The surface this binder covers on its target, a DinB family protein from Chloroflexota, centres on a methionine-rich helix and the loop that follows it. An arginine flanks it on one side and a short strand on the other. The binder is a helical minibinder of 85 residues. All structures and binding effects described here are inferred by computation, not observed.

Target sequence: MEAKELLRDQFKTMHQFMDMTIADCPPEVLEKKEDGWTINKVGSVYAHTVLSEDMMLSGMVDGREPVLKSDGWAEKLGVDAASARQDETLAGLTIDLEAFREYAKAVAAATDDFLANATDEELNKEVDSPMGKQPFITFFANIGITHVAGHWGEIAALKGVQGLKGLPF

Starting binder: SEEAEAERIIEEILAGEPTDEELQELVDAAMEVAEELGDDFMKMVVRNMVSSGNFTAKTLLAKMKGLLSPEEVLRILARYRRRMQ

The predicted pose of the binder on its target:
């Protein structure tokens, strides 16, 4: 099995698990926040996660524009590209969950399209990241998968604290 | 609109076919604005574009337009013009 095919399977699994976990969140669960929390409400964590994947892919891969800039997504979601970099902006956002879930599907498709078509040269190109210099495929796996999985765990935990089943399995 | 103004200025810059020196000034303008904003992601993107071999004024400006608000793009373009004086 090629390393990029393993990554494709991992991203598909994480996208599926995230969607299963967020899909049953009612508005009160998405919006719950308490004074003194250092973690964002569920809806904001979800939006950050999806937007960050879109911006990472489009920012780090030549010739790719953000999905957010297509099909009127920015207007539909009430966000812009800067929102992915500004936690305070997302902290105040009340998301349209169904619109964000459709946007997330488009982002997942863009990630899979990239990995399906990536050349060995693209995947082995060195990236200068906050974690140091590393091949793009290593950067993309470590940041992409870990970021989605981490926020998925945060959302599941916040659901559990609010009396819902956290993990979908 | 700020978006329309940014697009107009970008078209003017690209029509002028920037030299390598002018392209470096655009990079420096982008990095200065990223530093002022504390935007580590933008800095990472610019650095990796410079090293990519696919680096032109057109690709840099398209990337900035995709990742930044129109206001942020205009701030970079104004910085670039100031540096070119």
């Amino acid at each position: 099995m090629e390393a990029k095919e393993l990554l494709r399977d991992q991203f598909k699994t994480m996208h599926q698990f995230m969607d299963m976990t967020i899909a049953d969140c009612p508005p009160e669960v998405l919006e719950k926040k308490e004074d003194g929390w250092t973690i964002n409400k569920v809806g904001s964590v979800y939006a950050h996660t999806v937007l960050s994947e879109d911006m990472m892919l489009s920012g780090m891969v030549d010739g790719r524009e953000p999905v957010l800039k297509s099909d009127g997504w920015a207007e539909k979601l009430g966000v812009d590209a800067a929102s992915a970099r500004q936690d305070e902006t997302l902290a105040g956002l009340t998301i349209d969950l169904e619109a964000f879930r459709e946007y997330a599907k488009a982002v997942a498709a863009a990630t899979d399209d990239f990995l399906a078509n990536a050349t060995d040269e693209e995947l082995n190109k060195e990236v200068d990241s906050p974690m140091g210099k590393q091949p793009f495929i290593t950067f993309f796996a470590n940041i992409g998968i870990t970021h989605v999985a981490g926020h998925w765990g945060e959302i599941a935990a916040l659901k559990g604290v609010q009396g819902l089943k956290g993990l979908p399995f | 609109s700020e978006e329309a103004e940014a697009e107009r200025i970008i078209e003017e810059i690209l029509a002028g076919e920037p030299t390598d020196e002018e392209l470096q000034e655009l990079v420096d303008a982008a990095m200065e604005v990223a530093e002022e904003l504390g935007d580590d992601f933008m800095k990472m993107v610019v650095r990796n574009m410079v090293s990519s071999g696919n680096f032109t004024a057109k690709t840099l400006l398209a990337k900035m337009k995709g990742l930044l608000s129109p206001e942020e793009v205009l701030r970079i373009l104004a910085r670039y013009r100031r540096r070119m004086q």

At the start, the binder's third helix lays F41, M44, V45 and N48 against a largely nonpolar patch that includes target M55, M56, G59, M60, V127 and F139. Its fourth helix contributes K63, K65 and L67, while binder D39 and E72 form salt bridges with target R85. Each mutant is made from, and compared with, the best design so far, called the parent sequence.

## Mutant 1: M49L

M49L is predicted to make the binder neither tighter nor looser than the parent sequence. Binder M49 has no steady target contact, and leucine only grazes target D62. Binder N54 gains contact with D62, and K63 a hydrogen bond to the target G59 backbone, without evident benefit. The mutation is not kept.

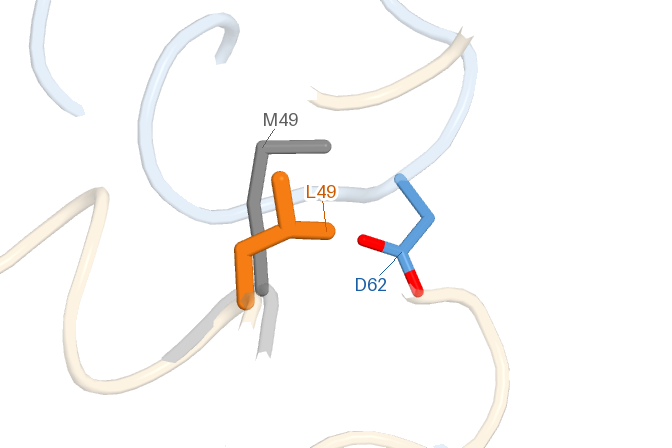
M49L beside target D62, with the old side chain gray, the new one orange and the target blue. Dashes in these pictures mark polar contacts in a single prediction; the text goes by what most predictions agree on, which may be fewer bonds.

## Mutant 2: V45L and E72V

Relative to the parent sequence, V45L with E72V weakens the predicted association. Leucine rests on target G59 as valine did, but V72 loses the salt bridge to target R85. Binder F41, M44 and K63 also lose some packing. The missing charge, crowding by leucine, or both could be responsible. Neither mutation is kept.

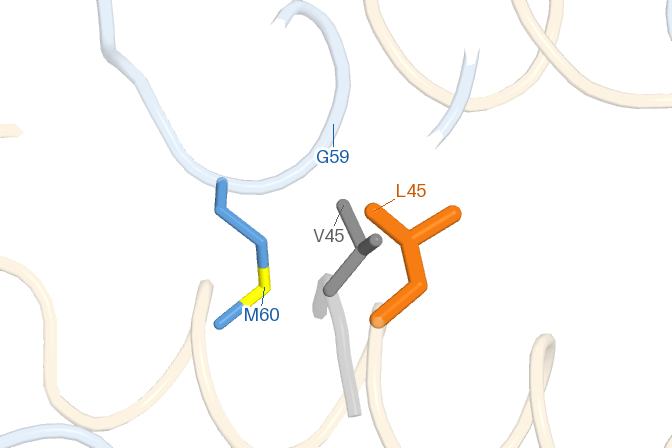
V45L with target G59 and M60.

## Mutant 3: G66F

The G66F mutant is predicted to bind about as well as the parent sequence. Glycine only brushes target P66, K69 and A81, whereas phenylalanine lies against target E65 and P66. Binder K65 loses its backbone hydrogen bond to K69, which may offset the added packing. Glycine stays.

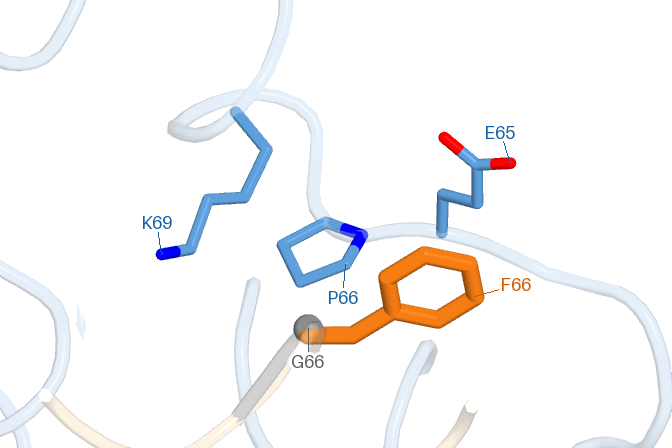
G66F with target E65, P66 and K69.

## Mutant 4: G53P

In this binder, G53P boosts predicted binding. Neither residue at this loop position makes steady contact with the target, but neighbouring binder S52 gains a hydrogen bond to target D62. Proline restricts the backbone far more than glycine, so it may hold the loop in a shape suited to binding. This mutant becomes the parent sequence.

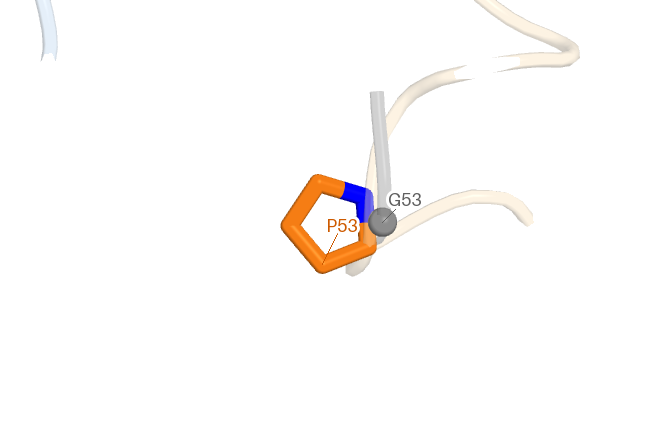
G53P, with no target residue near enough to draw.

## Mutant 5: M49L with P53 in place

Benchmarked against the new parent sequence, M49L ranks about equally for predicted binding. Leucine again just reaches target D62, where methionine has no steady contact. The position seems too peripheral for this nonpolar swap to matter, and methionine stays.

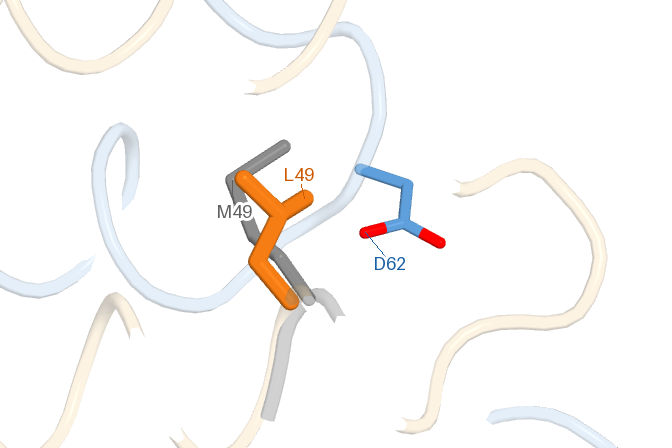
M49L near target D62.

## Mutant 6: S52G and G66K

S52G with G66K is expected to make a much looser binder than the parent sequence. Binder G52 cannot keep the hydrogen bond to target D62. K66 gains packing on target E65 and P66, a salt bridge to E65 and a backbone hydrogen bond to K69. However, binder L67 leaves target M55, and K63 trades the target V61 backbone for that of G59. A more flexible loop or a shifted fourth helix could outweigh the gains, but the two mutations cannot be separated. Both are discarded.

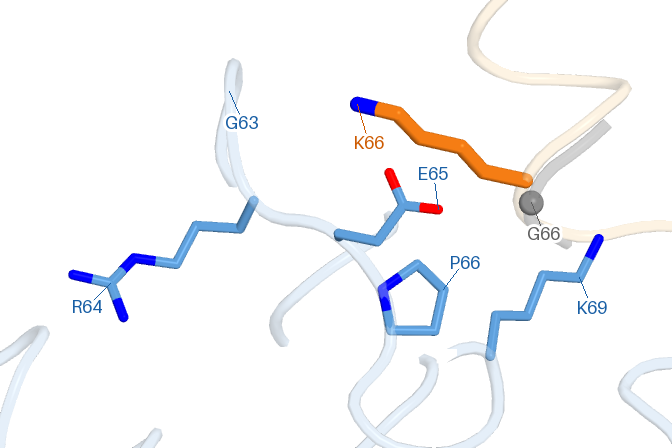
G66K with target G63, R64, E65, P66 and K69.

## Mutant 7: L67D

Relative to the parent sequence, L67D greatly weakens the modelled association. Aspartate keeps the backbone hydrogen bond to target R85 but loses leucine's packing on target M55 and G59. A short, charged side chain probably suits this nonpolar surface poorly, since it must shed water without a partner. New backbone hydrogen bonds from binder G66 and L68 to target K69 do not compensate. Leucine stays.

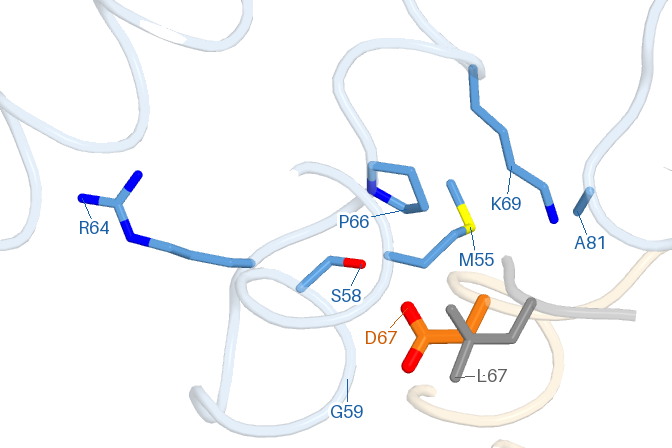
L67D among target M55, S58, G59, P66 and A81.

## Mutant 8: A30V and R75M

The A30V and R75M double mutant is expected to bind about as well as the parent sequence. Neither position steadily touches the target, before or after. Binder L68 gains a backbone hydrogen bond to target K69, while binder S52 loses its bond to target D62, suggesting that this bond is not essential. Neither mutation is carried forward.

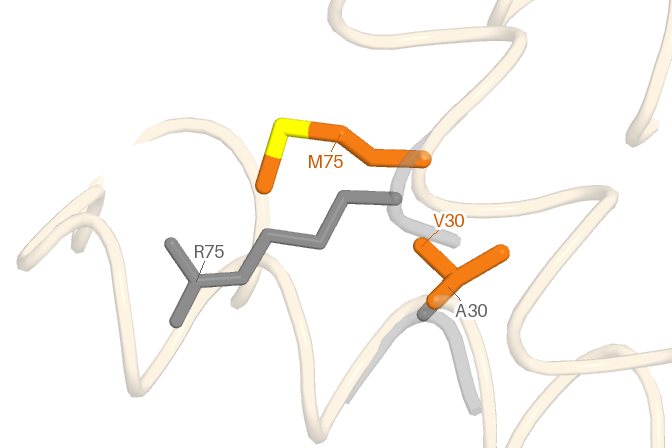
A30V and R75M, with no target residue close enough to show.

## Mutant 9: K63F

In this binder, K63F reduces predicted binding. Lysine rests on target G59 and hydrogen bonds to the backbone of target S58 and V61, near the end of the helix, where exposed carbonyls welcome a positive donor. Phenylalanine cannot donate such bonds and finds no steady contact. Lysine is retained.

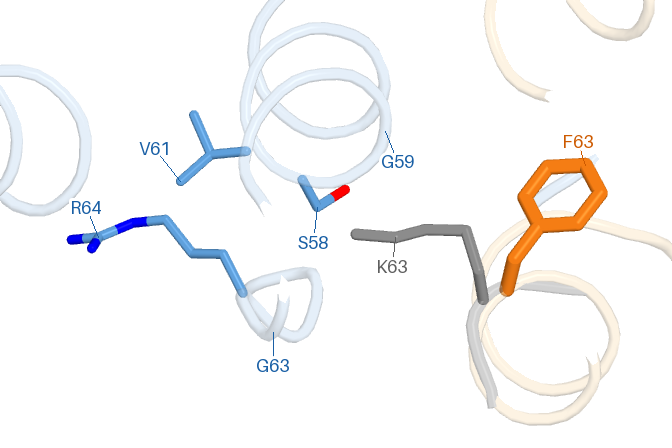
K63F with target S58, G59, V61, G63 and R64.

## Mutant 10: R47E

Benchmarked against the parent sequence, R47E ranks lower for predicted binding. Arginine only lightly touches target D128, and glutamate makes no steady contact. The small change in contacts explains little, but charge acts at a distance, so attraction to D128 has plausibly become repulsion. Arginine stays.

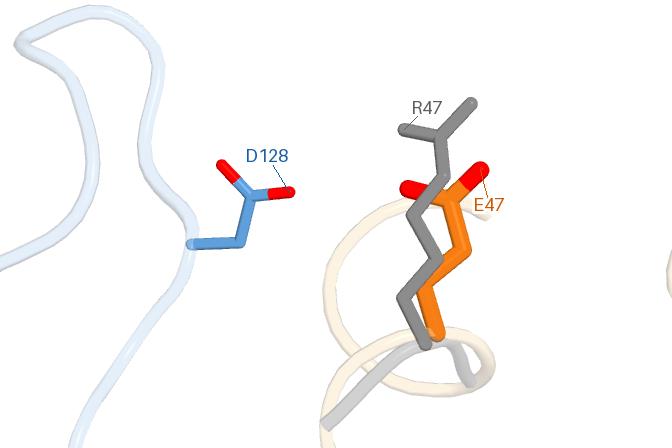
R47E near target D128.

## Mutant 11: F41Y and V45S

F41Y with V45S is predicted to make the binder far looser than the parent sequence. Tyrosine keeps target M56 but leaves M55, instead packing and hydrogen bonding with the target's S52. Serine at binder position 45 still touches target G59 and hydrogen bonds to its backbone. The binder's own S52 loses target D62. The new hydroxyl bonds apparently fail to repay the loss of nonpolar character. Both mutations are dropped.

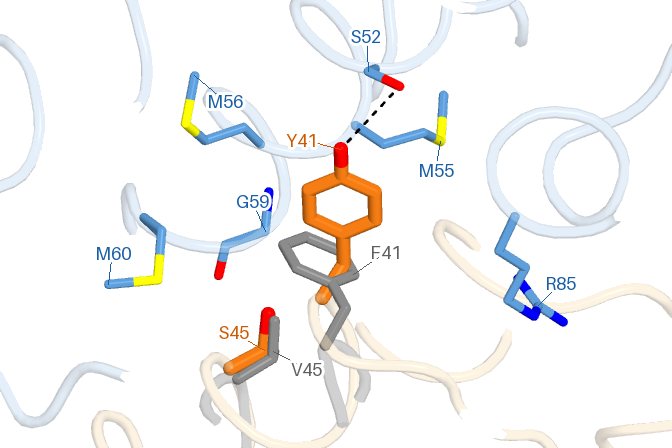
F41Y and V45S with target S52, M55, M56, G59, M60 and R85.

## Mutant 12: F41Y

Relative to the parent sequence, F41Y alone weakens the predicted association. This time tyrosine packs on target M55 and R85 and hydrogen bonds to the M55 backbone, but gives up M56. Binder L67 also loses M55. In both tyrosine mutants the ring sits on only one of these methionines, suggesting that the hydroxyl displaces it. The milder loss here implies that V45S added to the previous one. Phenylalanine stays.

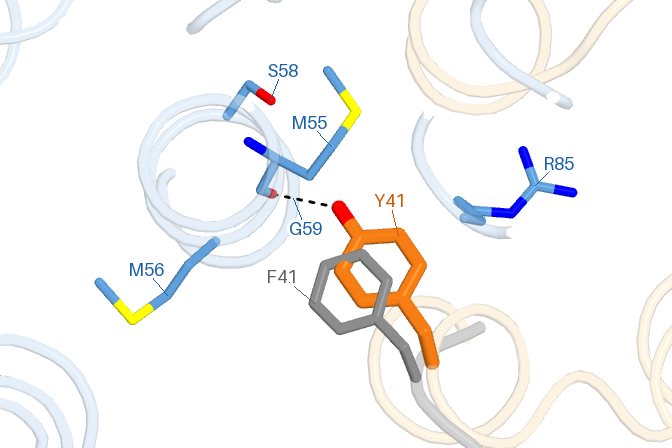
F41Y with target M55, M56, S58, G59 and R85.

## Mutant 13: A34L and G66A

The A34L and G66A double mutant is predicted to bind better than the parent sequence. Alanine 66 settles on target P66, which glycine only brushed, although binder L67 loses contact with target G59. Binder position 34 has no steady target contact with either side chain. Alanine may steady the fourth helix, and leucine may improve the binder's internal packing, but neither is tested alone. Both enter the parent sequence.

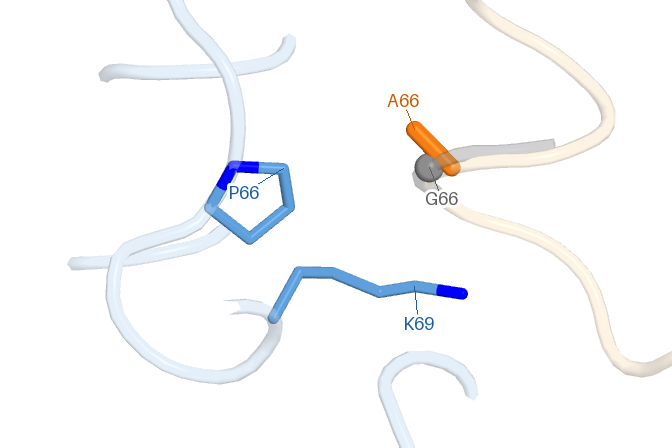
G66A with target P66 and K69.

## Mutant 14: L67V

In this binder, L67V sharply reduces predicted binding. Valine keeps the backbone hydrogen bond to target R85 but no longer packs on target M55. Binder R47 loses its salt bridge to target D128, and new polar contacts from binder K63, A66 and E72 do not rescue the mutant. Together with L67D, this suggests that the position needs leucine's reach as well as its nonpolar character. Leucine is retained.

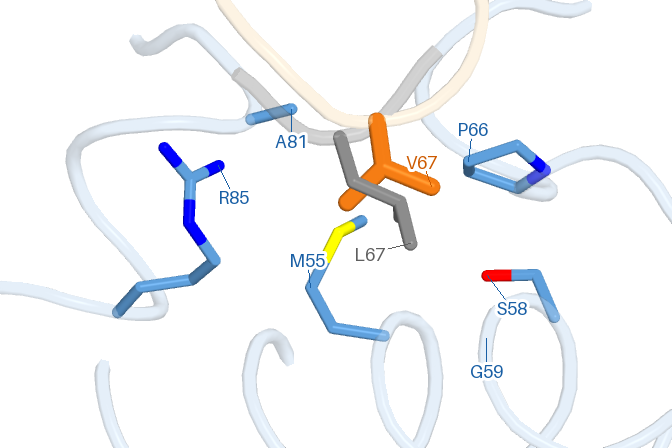
L67V among target M55, S58, G59, P66, A81 and R85.

## Mutant 15: K63I

Benchmarked against the parent sequence, K63I ranks lower for predicted binding. Isoleucine only skims target S58 and G59, giving up lysine's packing and its hydrogen bonds to the target S58 and V61 backbone. As with phenylalanine, the likely problem is a nonpolar side chain at a site that favors a donor. Lysine stays.

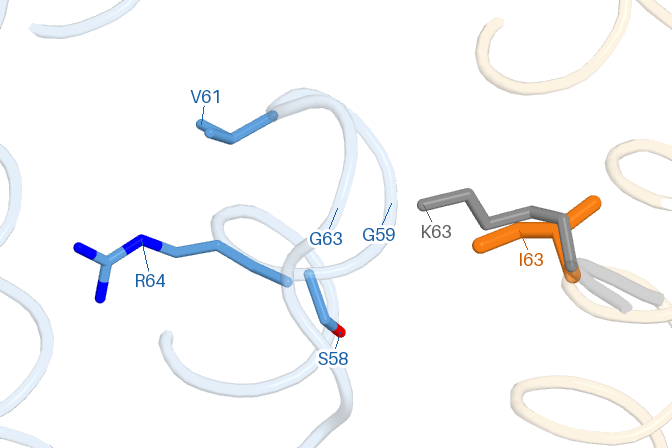
K63I with target S58, G59, V61, G63 and R64.

## Mutant 16: V45L and K65W

V45L with K65W is expected to make a looser binder than the parent sequence. Leucine adds target M60 to valine's contact with G59, and W65 makes a backbone hydrogen bond to target K69, which lysine only grazed. These gains do not explain the outcome. Both V45L mutants fare worse in the predictions, hinting at limited room over G59, though each carries a second mutation. Neither change is kept.

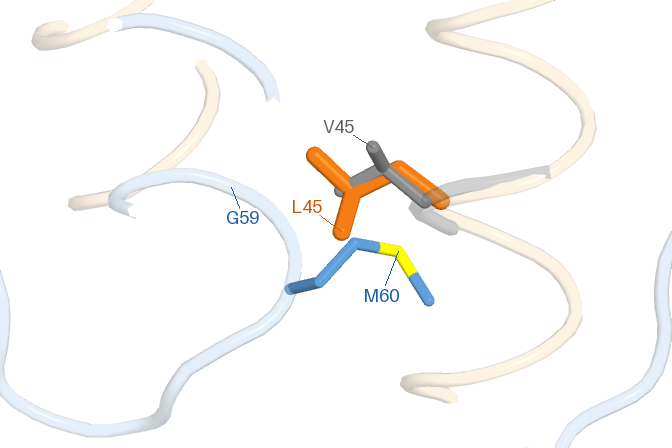
V45L against target G59 and M60.

## Mutant 17: D39N

Relative to the parent sequence, D39N weakens the computed association. Aspartate packs against target R85 and forms a salt bridge with it, while the similarly sized but neutral asparagine scarcely reaches it. Binder L67 also loses its backbone hydrogen bond to R85, so the charge may hold that arginine in place for other contacts. Aspartate stays.

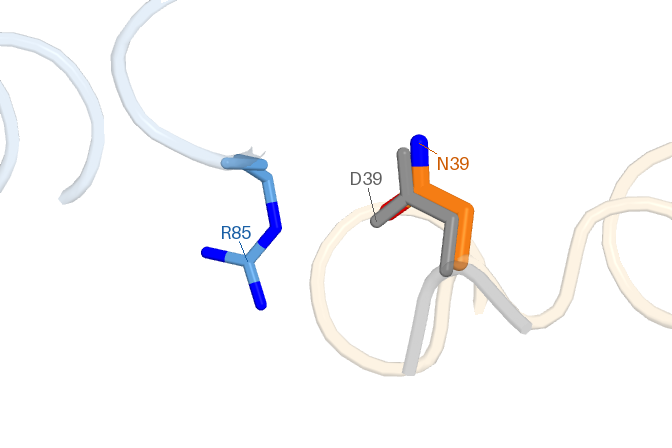
D39N beside target R85.

## The best design and what the target favors

Mutant 13 is the best design, carrying A34L, G53P and G66A. It is predicted to bind far better than the starting binder, and its interface is modelled with confidence.

Final binder: SEEAEAERIIEEILAGEPTDEELQELVDAAMEVLEELGDDFMKMVVRNMVSSPNFTAKTLLAKMKALLSPEEVLRILARYRRRMQ

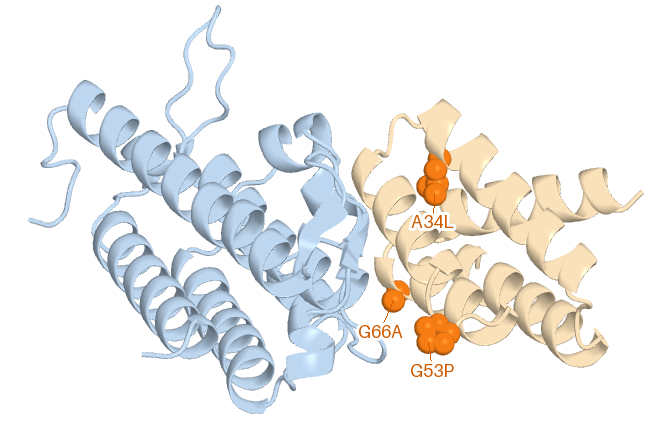
The final complex, with the target pale blue, the binder pale orange and side chains that differ from the start as orange spheres.

The predictions favor a nonpolar centre, with binder F41 on target M55 and M56, L67 reaching M55, and a compact V45 over G59. Binder M44 and N48 cover target M60 and the strand region around D128, but neither is varied here.

Around that centre, they favor an acid at binder position 39 for target R85, arginine at 47 for target D128, and lysine at 63 for the target S58 and V61 backbone. They also favor proline at binder position 53, and A66 on target P66 together with L34, possibly because these steady the binder itself.

The predictions argue against hydroxyls in the nonpolar centre, shorter side chains at binder position 67, nonpolar ones at 63, an acid at 47 and loss of charge at 39. Extra contacts alone are a poor guide, since several mutants gain them with no predicted benefit.